Designing a Helical Minibinder for Ribosomal Protein bS20

How can a small protein grip a surface that is nonpolar at one end and densely charged at the other? The bacterial small ribosomal subunit protein bS20 posed this problem with a mostly helical site, where aliphatic side chains gave way to a stretch crowded with lysine and arginine.

Target sequence: MPNIKSAIKRVQITRKRTLRNASLKSMLRTSIKKFHVTLQSGNLEAAERQLREAIRRIDKSVTKGILHRNAAARKKSRLTRKFQAAVKEQQTQQTA

Starting binder, 88 residues: NHNQERLEKLREELREDRRELRRARRRKRRLQRQLRFYQRALRAAGGGDPRLQRIIRNLELMIRNTSLDIEEDEEYIQEDENEIRALQ

A model of the two together, with the target as the first chain:
Amino acid sequence: MPNIKSAIKRVQITRKRTLRNASLKSMLRTSIKKFHVTLQSGNLEAAERQLREAIRRIDKSVTKGILHRNAAARKKSRLTRKFQAAVKEQQTQQTA
Amino acid sequence: NHNQERLEKLREELREDRRELRRARRRKRRLQRQLRFYQRALRAAGGGDPRLQRIIRNLELMIRNTSLDIEEDEEYIQEDENEIRALQ
Repeated sequence: MPNIKSAIKRVQITRKRTLRNASLKSMLRTSIKKFHVTLQSGNLEAAERQLREAIRRIDKSVTKGILHRNAAARKKSRLTRKFQAAVKEQQTQQTA
Repeated sequence: NHNQERLEKLREELREDRRELRRARRRKRRLQRQLRFYQRALRAAGGGDPRLQRIIRNLELMIRNTSLDIEEDEEYIQEDENEIRALQ
């Protein structure tokens, strides 16, 4: 039989952090998906609130050590660009 | 030069996205090897060991999370490639 003690030792250190990190990542993904769905519906006021919520969760992920600072900055930038593009497109349709 | 500067930034973003995808795929393969190891250990122990069952459930969750990271990275790469194509 293989040495189970050695195998358990290799995984044990990260198990508790892994569960917490998976839960926090799931909540972040849900927040980002909610933002995208609301943005596609055209409700820009609600999408802006959800953008702020997603940014807050991204910042929390950095504090908890789940995301590197650079990865978080890239996520926030990408979401903000999508929101700004939707605002610009709506303005173009209204003011053409 | 506005378009040239934009294009260079997009190319750098694409390289970063590709690096993230490679990192996530390596992480998933490592987790899958660990999952197979513990699944064999659980079978060898008769299938009822609650410590091994917990480790397996944790690894499955980690693999699910990493699979979602991979999907996200693939979407970002597609977005970057589309934007680069539109400027060329």

The binder laid two helices against the site, with nonpolar groups near the target's Ala7, Ile8 and Val11 and carboxylates facing its Lys25, Arg29, Arg74, Lys75, Arg78 and Lys82. All structures and outcomes described here were computed, with each modelled complex judged at its interface, and none was measured. Every mutant was built from and compared with the working design, the best sequence so far, and its swaps were kept only if it replaced that design.

1. The first mutant combined Ala45Gln in helix 1 with Glu72Arg and Asp80Lys in helix 2. Predicted affinity fell steeply, and no reliable complex emerged. Ala45 had made no lasting contact, but Glu72 and Asp80 had formed salt bridges with the target's Lys75 and Arg78. Reversing those charges probably turned attraction into repulsion, although no swap was tested alone.

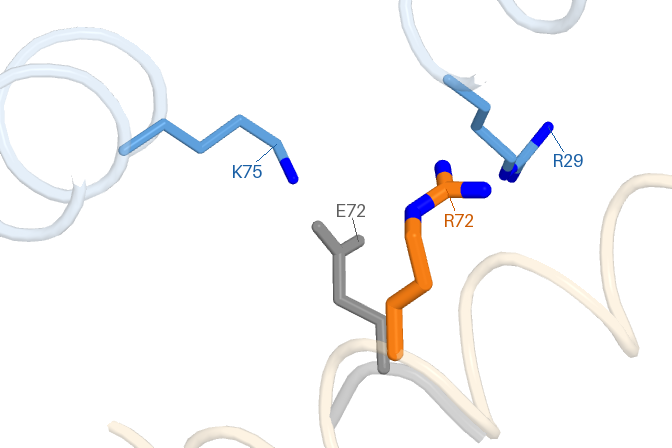
Glu72Arg near target Arg29 and Lys75, with the mutant laid onto the earlier pose (old side chain gray, new one orange, target residues blue). In every panel, a dashed line is a polar contact in that particular model; the discussion ignores those that don't recur across predictions.

2. Asn65Lys, in helix 2, was predicted to diminish binding severely. Asn65 had rested against the target's Ala22, whereas the mutant could not be placed with confidence. With the target's Lys25 and Arg29 nearby, an added positive charge was probably repelled.

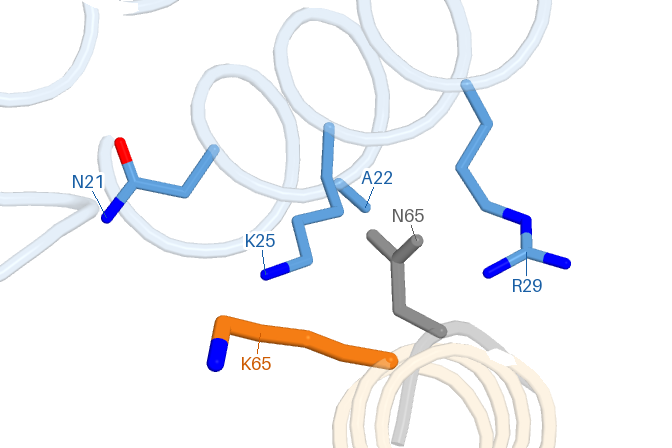
Asn65Lys with target Asn21, Ala22, Lys25 and Arg29.

3. Ala45Val in helix 1, together with Met62Asn and Tyr76Glu in helix 2, underperformed badly in silico. The binding geometry became uncertain. Met62 had lain against the target's Thr18 and Tyr76 along its Arg78, so shorter, more polar replacements may have sacrificed useful packing. An extra carboxylate near arginine did not save this combination.

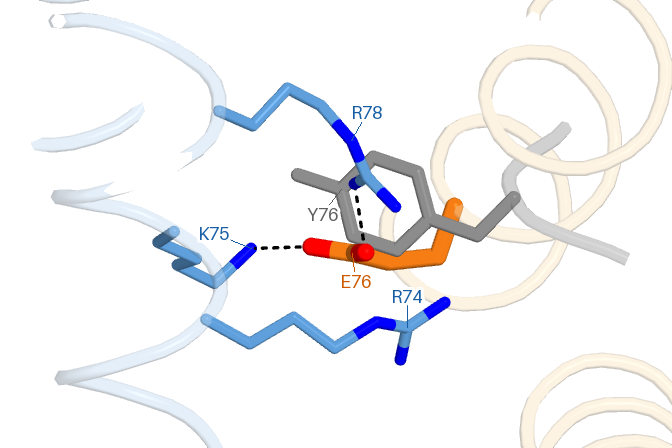
Tyr76Glu with target Arg74, Lys75 and Arg78.

4. Arg51Gln, in helix 2, left predicted affinity essentially unchanged. Glutamine leaned on the target's Ile8 as arginine had, suggesting that this contact used the side chain's methylene groups and did not need its charge.

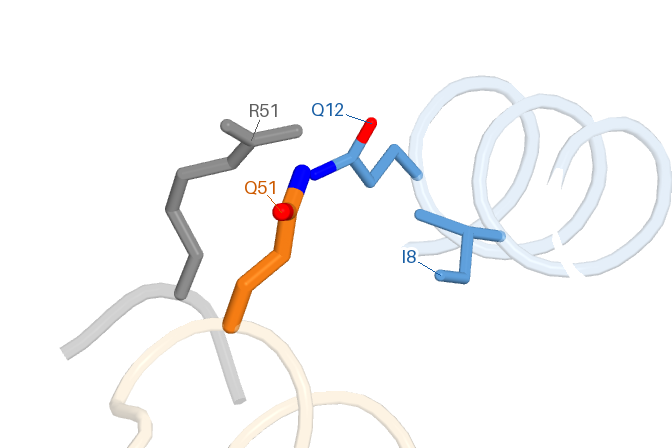
Arg51Gln with target Ile8 and Gln12.

5. A mutant carrying Glu13Gln in helix 1 and Arg51Lys and Asn65Lys in helix 2 was predicted to bind far worse. No dependable pose was found. Glutamine could not reproduce the salt bridges from Glu13 to the target's Arg74 and Arg78, but Asn65Lys had been just as damaging alone, so the other swaps could not be judged.

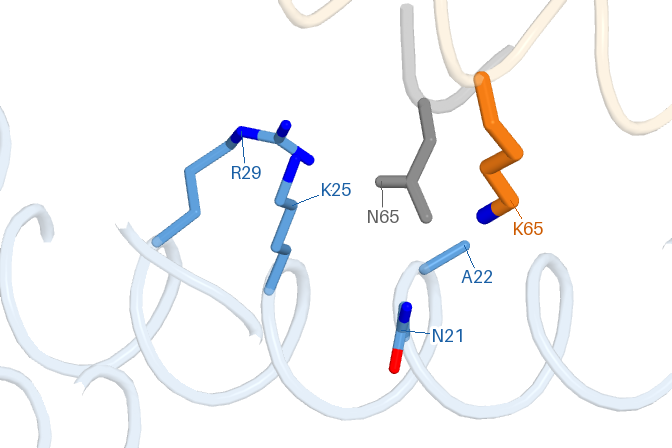
Asn65Lys with target Asn21, Ala22, Lys25 and Arg29.

6. With Phe37Trp in helix 1, predicted binding stayed about level. Phenylalanine had touched the target's Ala7, and the larger indole met Pro2 in the terminal loop instead. One nonpolar contact had apparently been traded for another of similar worth.

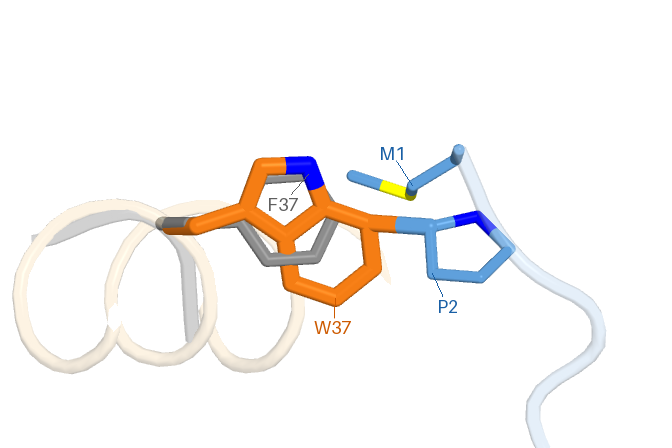
Phe37Trp near target Met1 and Pro2, with the old binder laid onto the new pose.

7. Glu13Ile and Ala44Gly in helix 1, joined by Leu61Phe in helix 2, underperformed in silico. Ile13 only grazed the target's Arg78, giving up the salt bridges to it and Arg74. Gly44 lost a faint contact with target Met1, and Phe61 kept Ala22 but not Leu19. The binder also shifted, drawing its Glu16 off Arg74. Lost charge pairing was a plausible cause, though not an isolated one.

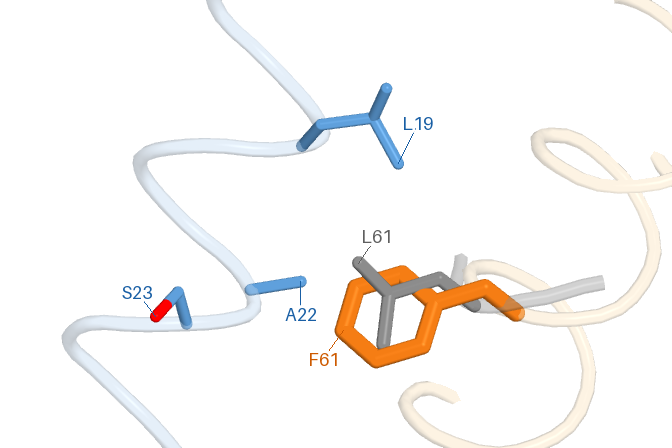
Leu61Phe with target Leu19, Ala22 and Ser23.

8. Predicted affinity fell sharply with Glu79Gly, in helix 2. Glu79 had bridged the target's Arg78 and Lys82, and without it the model settled on no trustworthy arrangement. Glycine removes the carboxylate and also tends to destabilize helices, and either effect could have contributed.

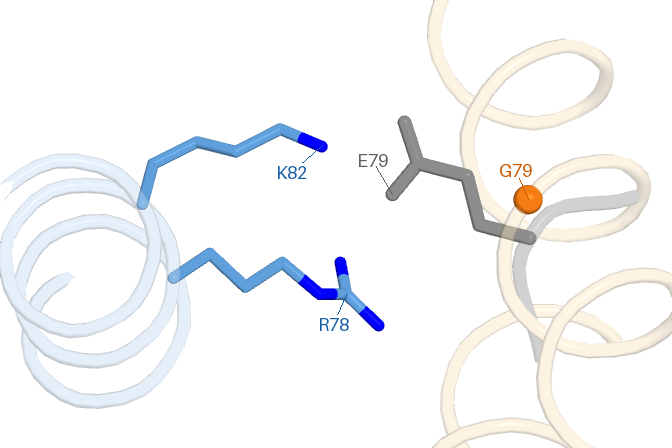
Glu79Gly with target Arg78 and Lys82.

9. Arg51Lys, now alone in helix 2, made no appreciable difference in silico. Lysine did not maintain arginine's contact with the target's Ile8, which implied that this contact contributed little to the starting design.

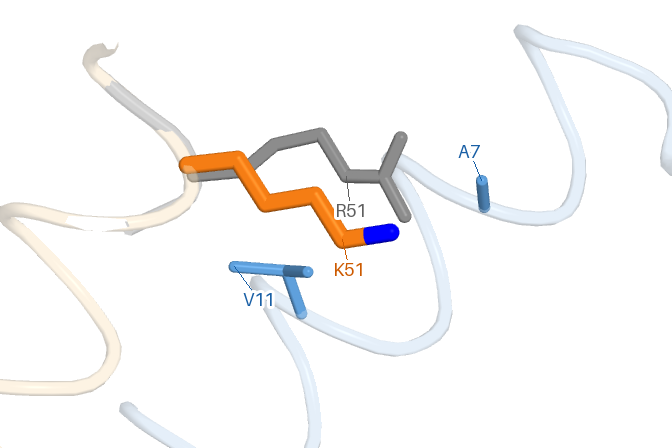
Arg51Lys near target Ala7 and Val11, with the old binder laid onto the new pose.

10. Asp17Asn, in helix 1, was predicted to diminish binding drastically. Asp17 had paired with the target's Arg74 and Arg78, and the mutant had no well-defined docked position. Because asparagine is nearly the same size and shape as aspartate, the result pointed to the negative charge itself.

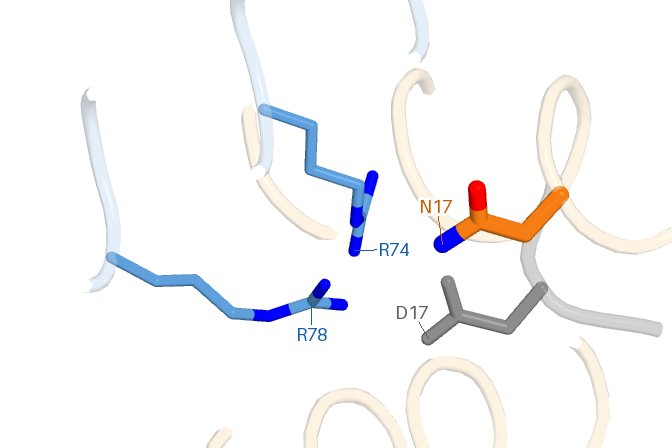
Asp17Asn with target Arg74 and Arg78.

11. Arg54Asn, in helix 2, was predicted to boost binding, and this mutant became the working design. Arg54 had no regular partner, Asn54 merely brushed the target's Arg15, and the binder's Tyr38 loosened from target Ala7. These contacts did not explain the gain. Removing a positive charge from a binder facing so basic a target may have helped.

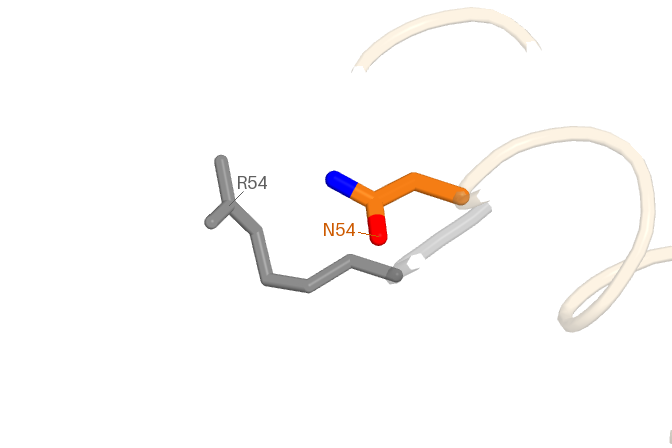
Arg54Asn, with no target residue close enough to be drawn.

12. The Asn58Phe mutant, altered in helix 2, was predicted to bind worse. Asparagine had lain against the target's Arg15, and the ring extended that contact to Val11 and Leu19. However, the binder's Leu61, about a turn away, came off Leu19 and Ala22. In this setting the new packing may have cost more than it supplied.

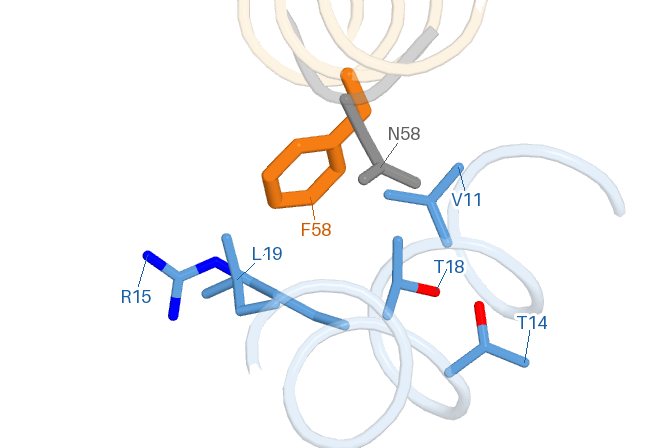
Asn58Phe with target Val11, Thr14, Arg15, Thr18 and Leu19.

13. Glu20Asp, in helix 1, performed about as well as the working design in silico and was not kept. The shorter acid preserved the salt bridge to the target's Arg74, so either length seemed adequate. A new pairing of the binder's Glu72 with target Arg29 brought no evident benefit.

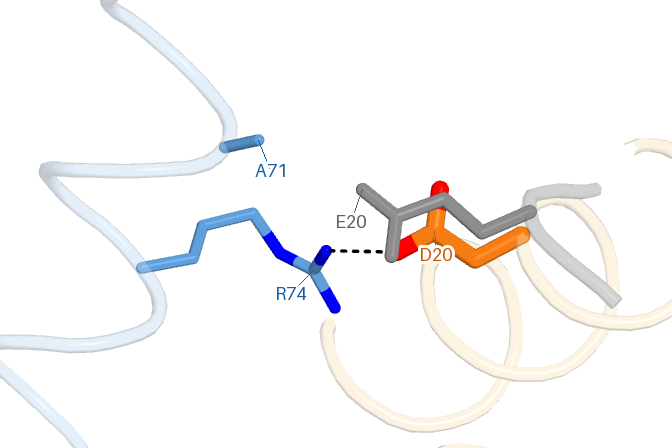
Glu20Asp with target Ala71 and Arg74.

14. Glu20Asp was next combined with Tyr38Phe, also in helix 1, and Asn65Asp in helix 2. Predicted affinity rose, and all three swaps entered the working design. Asp20 still paired with the target's Arg74. Where Tyr38 had only skimmed Ala7 and Val11, phenylalanine, lacking the polar hydroxyl, settled against both and against Ile8. Asn65 had been hydrogen bonding to target Arg29, and aspartate formed salt bridges with it and Lys25, supplying the opposite charge to the lysine tried earlier. Elsewhere, the binder's Phe37 gained Ala7 and its Glu72 gained Arg29, while its Leu61 left Leu19 and Ala22. Since Glu20Asp alone had been neutral, the other swaps were the likelier contributors, but their effects could not be separated.

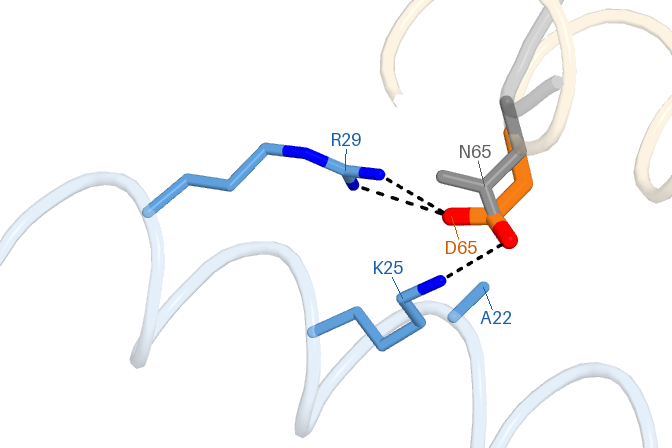
Asn65Asp with target Ala22, Lys25 and Arg29.

15. Phe38Tyr in helix 1, with Asn58Ile and Tyr76Met in helix 2, was predicted to diminish binding. The restored tyrosine withdrew from the target's Ile8 and Val11 and scarcely reached Ala7. Asn58, which by now hydrogen bonded to the backbone of target Ile13 and touched Thr18, gave way to an isoleucine lying on Val11, Arg15 and Leu19. Met76 stayed against Arg78 but lost tyrosine's hydrogen bond to Lys75. Weaker packing at position 38 fitted the preceding result, though any of the swaps could have been responsible.

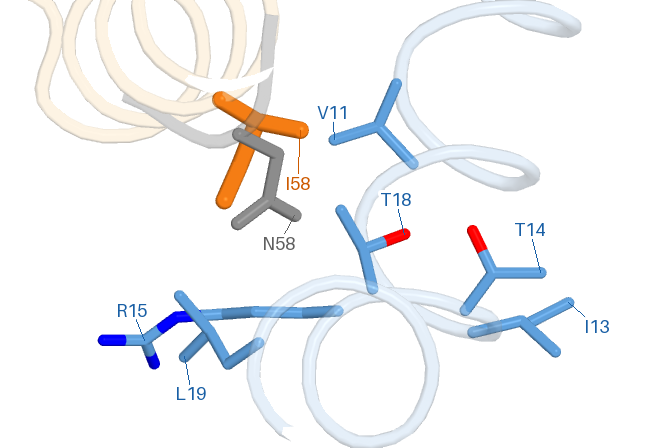
Asn58Ile with target Val11, Ile13, Thr14, Arg15, Thr18 and Leu19.

16. The Glu16Tyr mutant, changed in helix 1, underperformed in silico. Tyrosine lay against the target's Arg74 as glutamate had, but the binder's Glu13 lost its salt bridge to that arginine, and its Arg6 approached the like-charged target Arg81. An aromatic ring was apparently a poor substitute for negative charge beside this basic cluster.

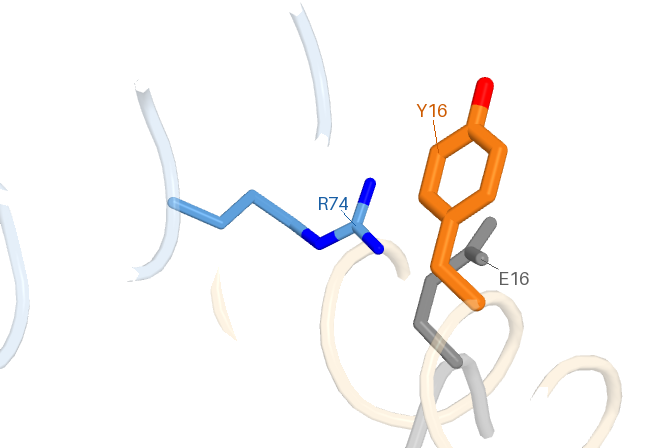
Glu16Tyr with target Arg74.

17. Gln34Arg and Ala41Leu in helix 1, together with Asn58Arg in helix 2, were predicted to bind worse. Gln34 had touched the target's Val11, whereas Arg34 stood close to its Arg10. Arg58 gave up the backbone hydrogen bond to Ile13 and lay against Arg15. Leu41 met target Ile4 where alanine had met Met1. Repulsion between arginines was the likeliest explanation, although the swaps were not tested separately.

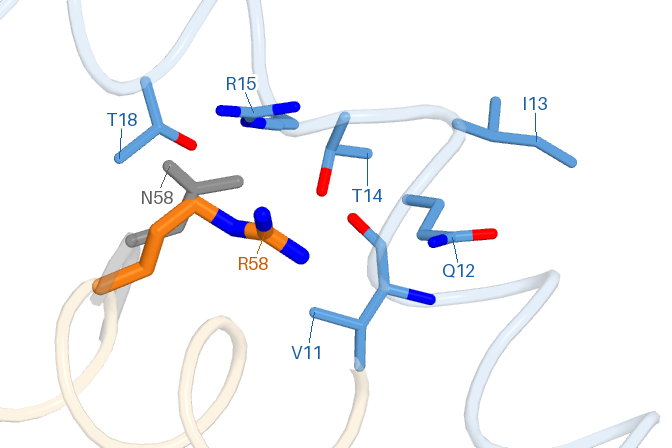
Asn58Arg with target Val11, Gln12, Ile13, Thr14, Arg15 and Thr18.

18. When Arg51Gln in helix 2 was tried on the current working design, predicted affinity fell. Glutamine again kept the contact with the target's Ile8, so local packing did not explain why a formerly neutral swap now hurt. The cause may have lain farther away, where the binder's Glu13 parted from target Arg74, its Asn58 left Thr18 and its Arg6 neared Arg81.

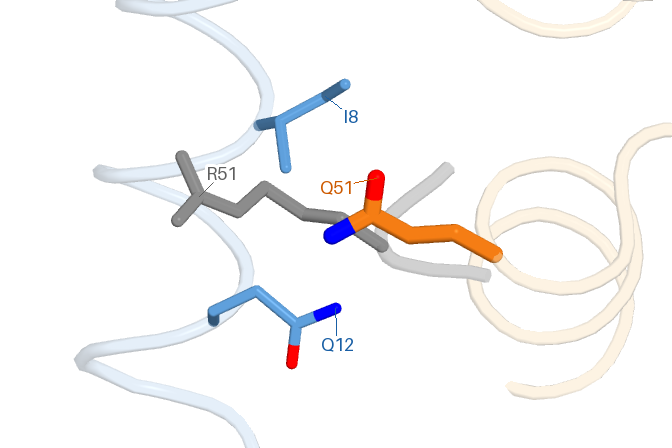
Arg51Gln with target Ile8 and Gln12.

19. Asn58Phe in helix 2, likewise retested, outperformed the working design in silico and was kept. The ring surrendered asparagine's hydrogen bond to target Ile13 but spread across Val11, Arg15, Thr18 and Leu19. The binder's Glu13 traded Arg74 for Arg81, and its Glu16 paired with Arg74. The binder's Leu61 slipped off Thr18, but it had already left Leu19 and Ala22, the contacts forfeited in mutant 12. Phenylalanine may therefore have filled a vacancy this time instead of displacing a neighbor.

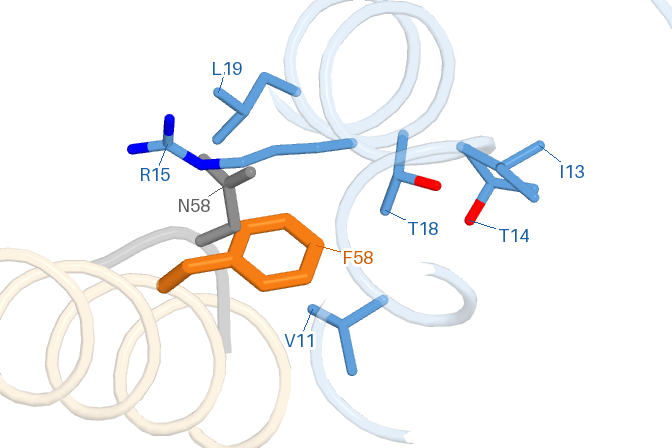
Asn58Phe with target Val11, Ile13, Thr14, Arg15, Thr18 and Leu19.

This mutant was the best design overall. It carried Glu20Asp, Tyr38Phe, Arg54Asn, Asn58Phe and Asn65Asp, had a confidently modelled interface, and was predicted to bind far better than the starting design.

Final binder: NHNQERLEKLREELREDRRDLRRARRRKRRLQRQLRFFQRALRAAGGGDPRLQNIIRFLELMIRDTSLDIEEDEEYIQEDENEIRALQ

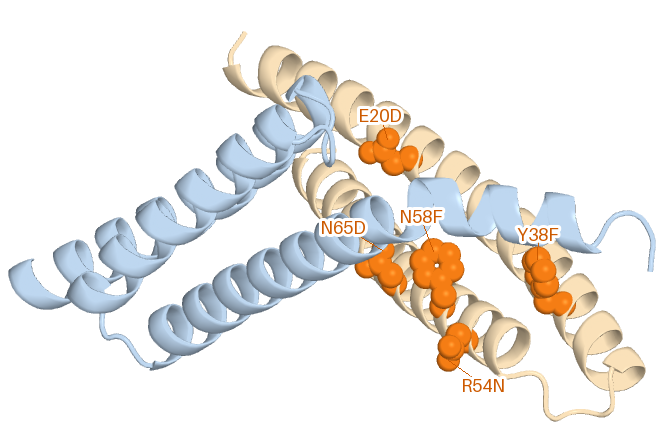
The final complex, with the target pale blue, the binder pale orange and the side chains that differ from the start as orange spheres.

The predictions favored a binder with carboxylates opposite the target's basic residues. Binder positions 13, 16, 17, 20, 79 and 80 served the cluster of Arg74, Arg78, Arg81 and Lys82, with the strongest single-swap evidence at Asp17 and Glu79. Acids at 65, 69 and 72 served Lys25, Arg29 and Lys75. Among these charges, the binder's Tyr76 lay along Arg78 and hydrogen bonded to Lys75.

Toward the target's amino terminus, the models favored nonpolar side chains: an aromatic ring at binder position 37, and Phe38 and Ile55 over the patch around Ile8 and Val11. Met62 covered Thr18, and Phe58 covered the stretch from Val11 to Leu19, though it helped only once other swaps were in place. The predictions argued against removing the interface acids, placing glycine at 79, or introducing lysine or arginine near the target's own positive charges, most clearly at 65. They also favored judging each swap again whenever the surrounding sequence had changed.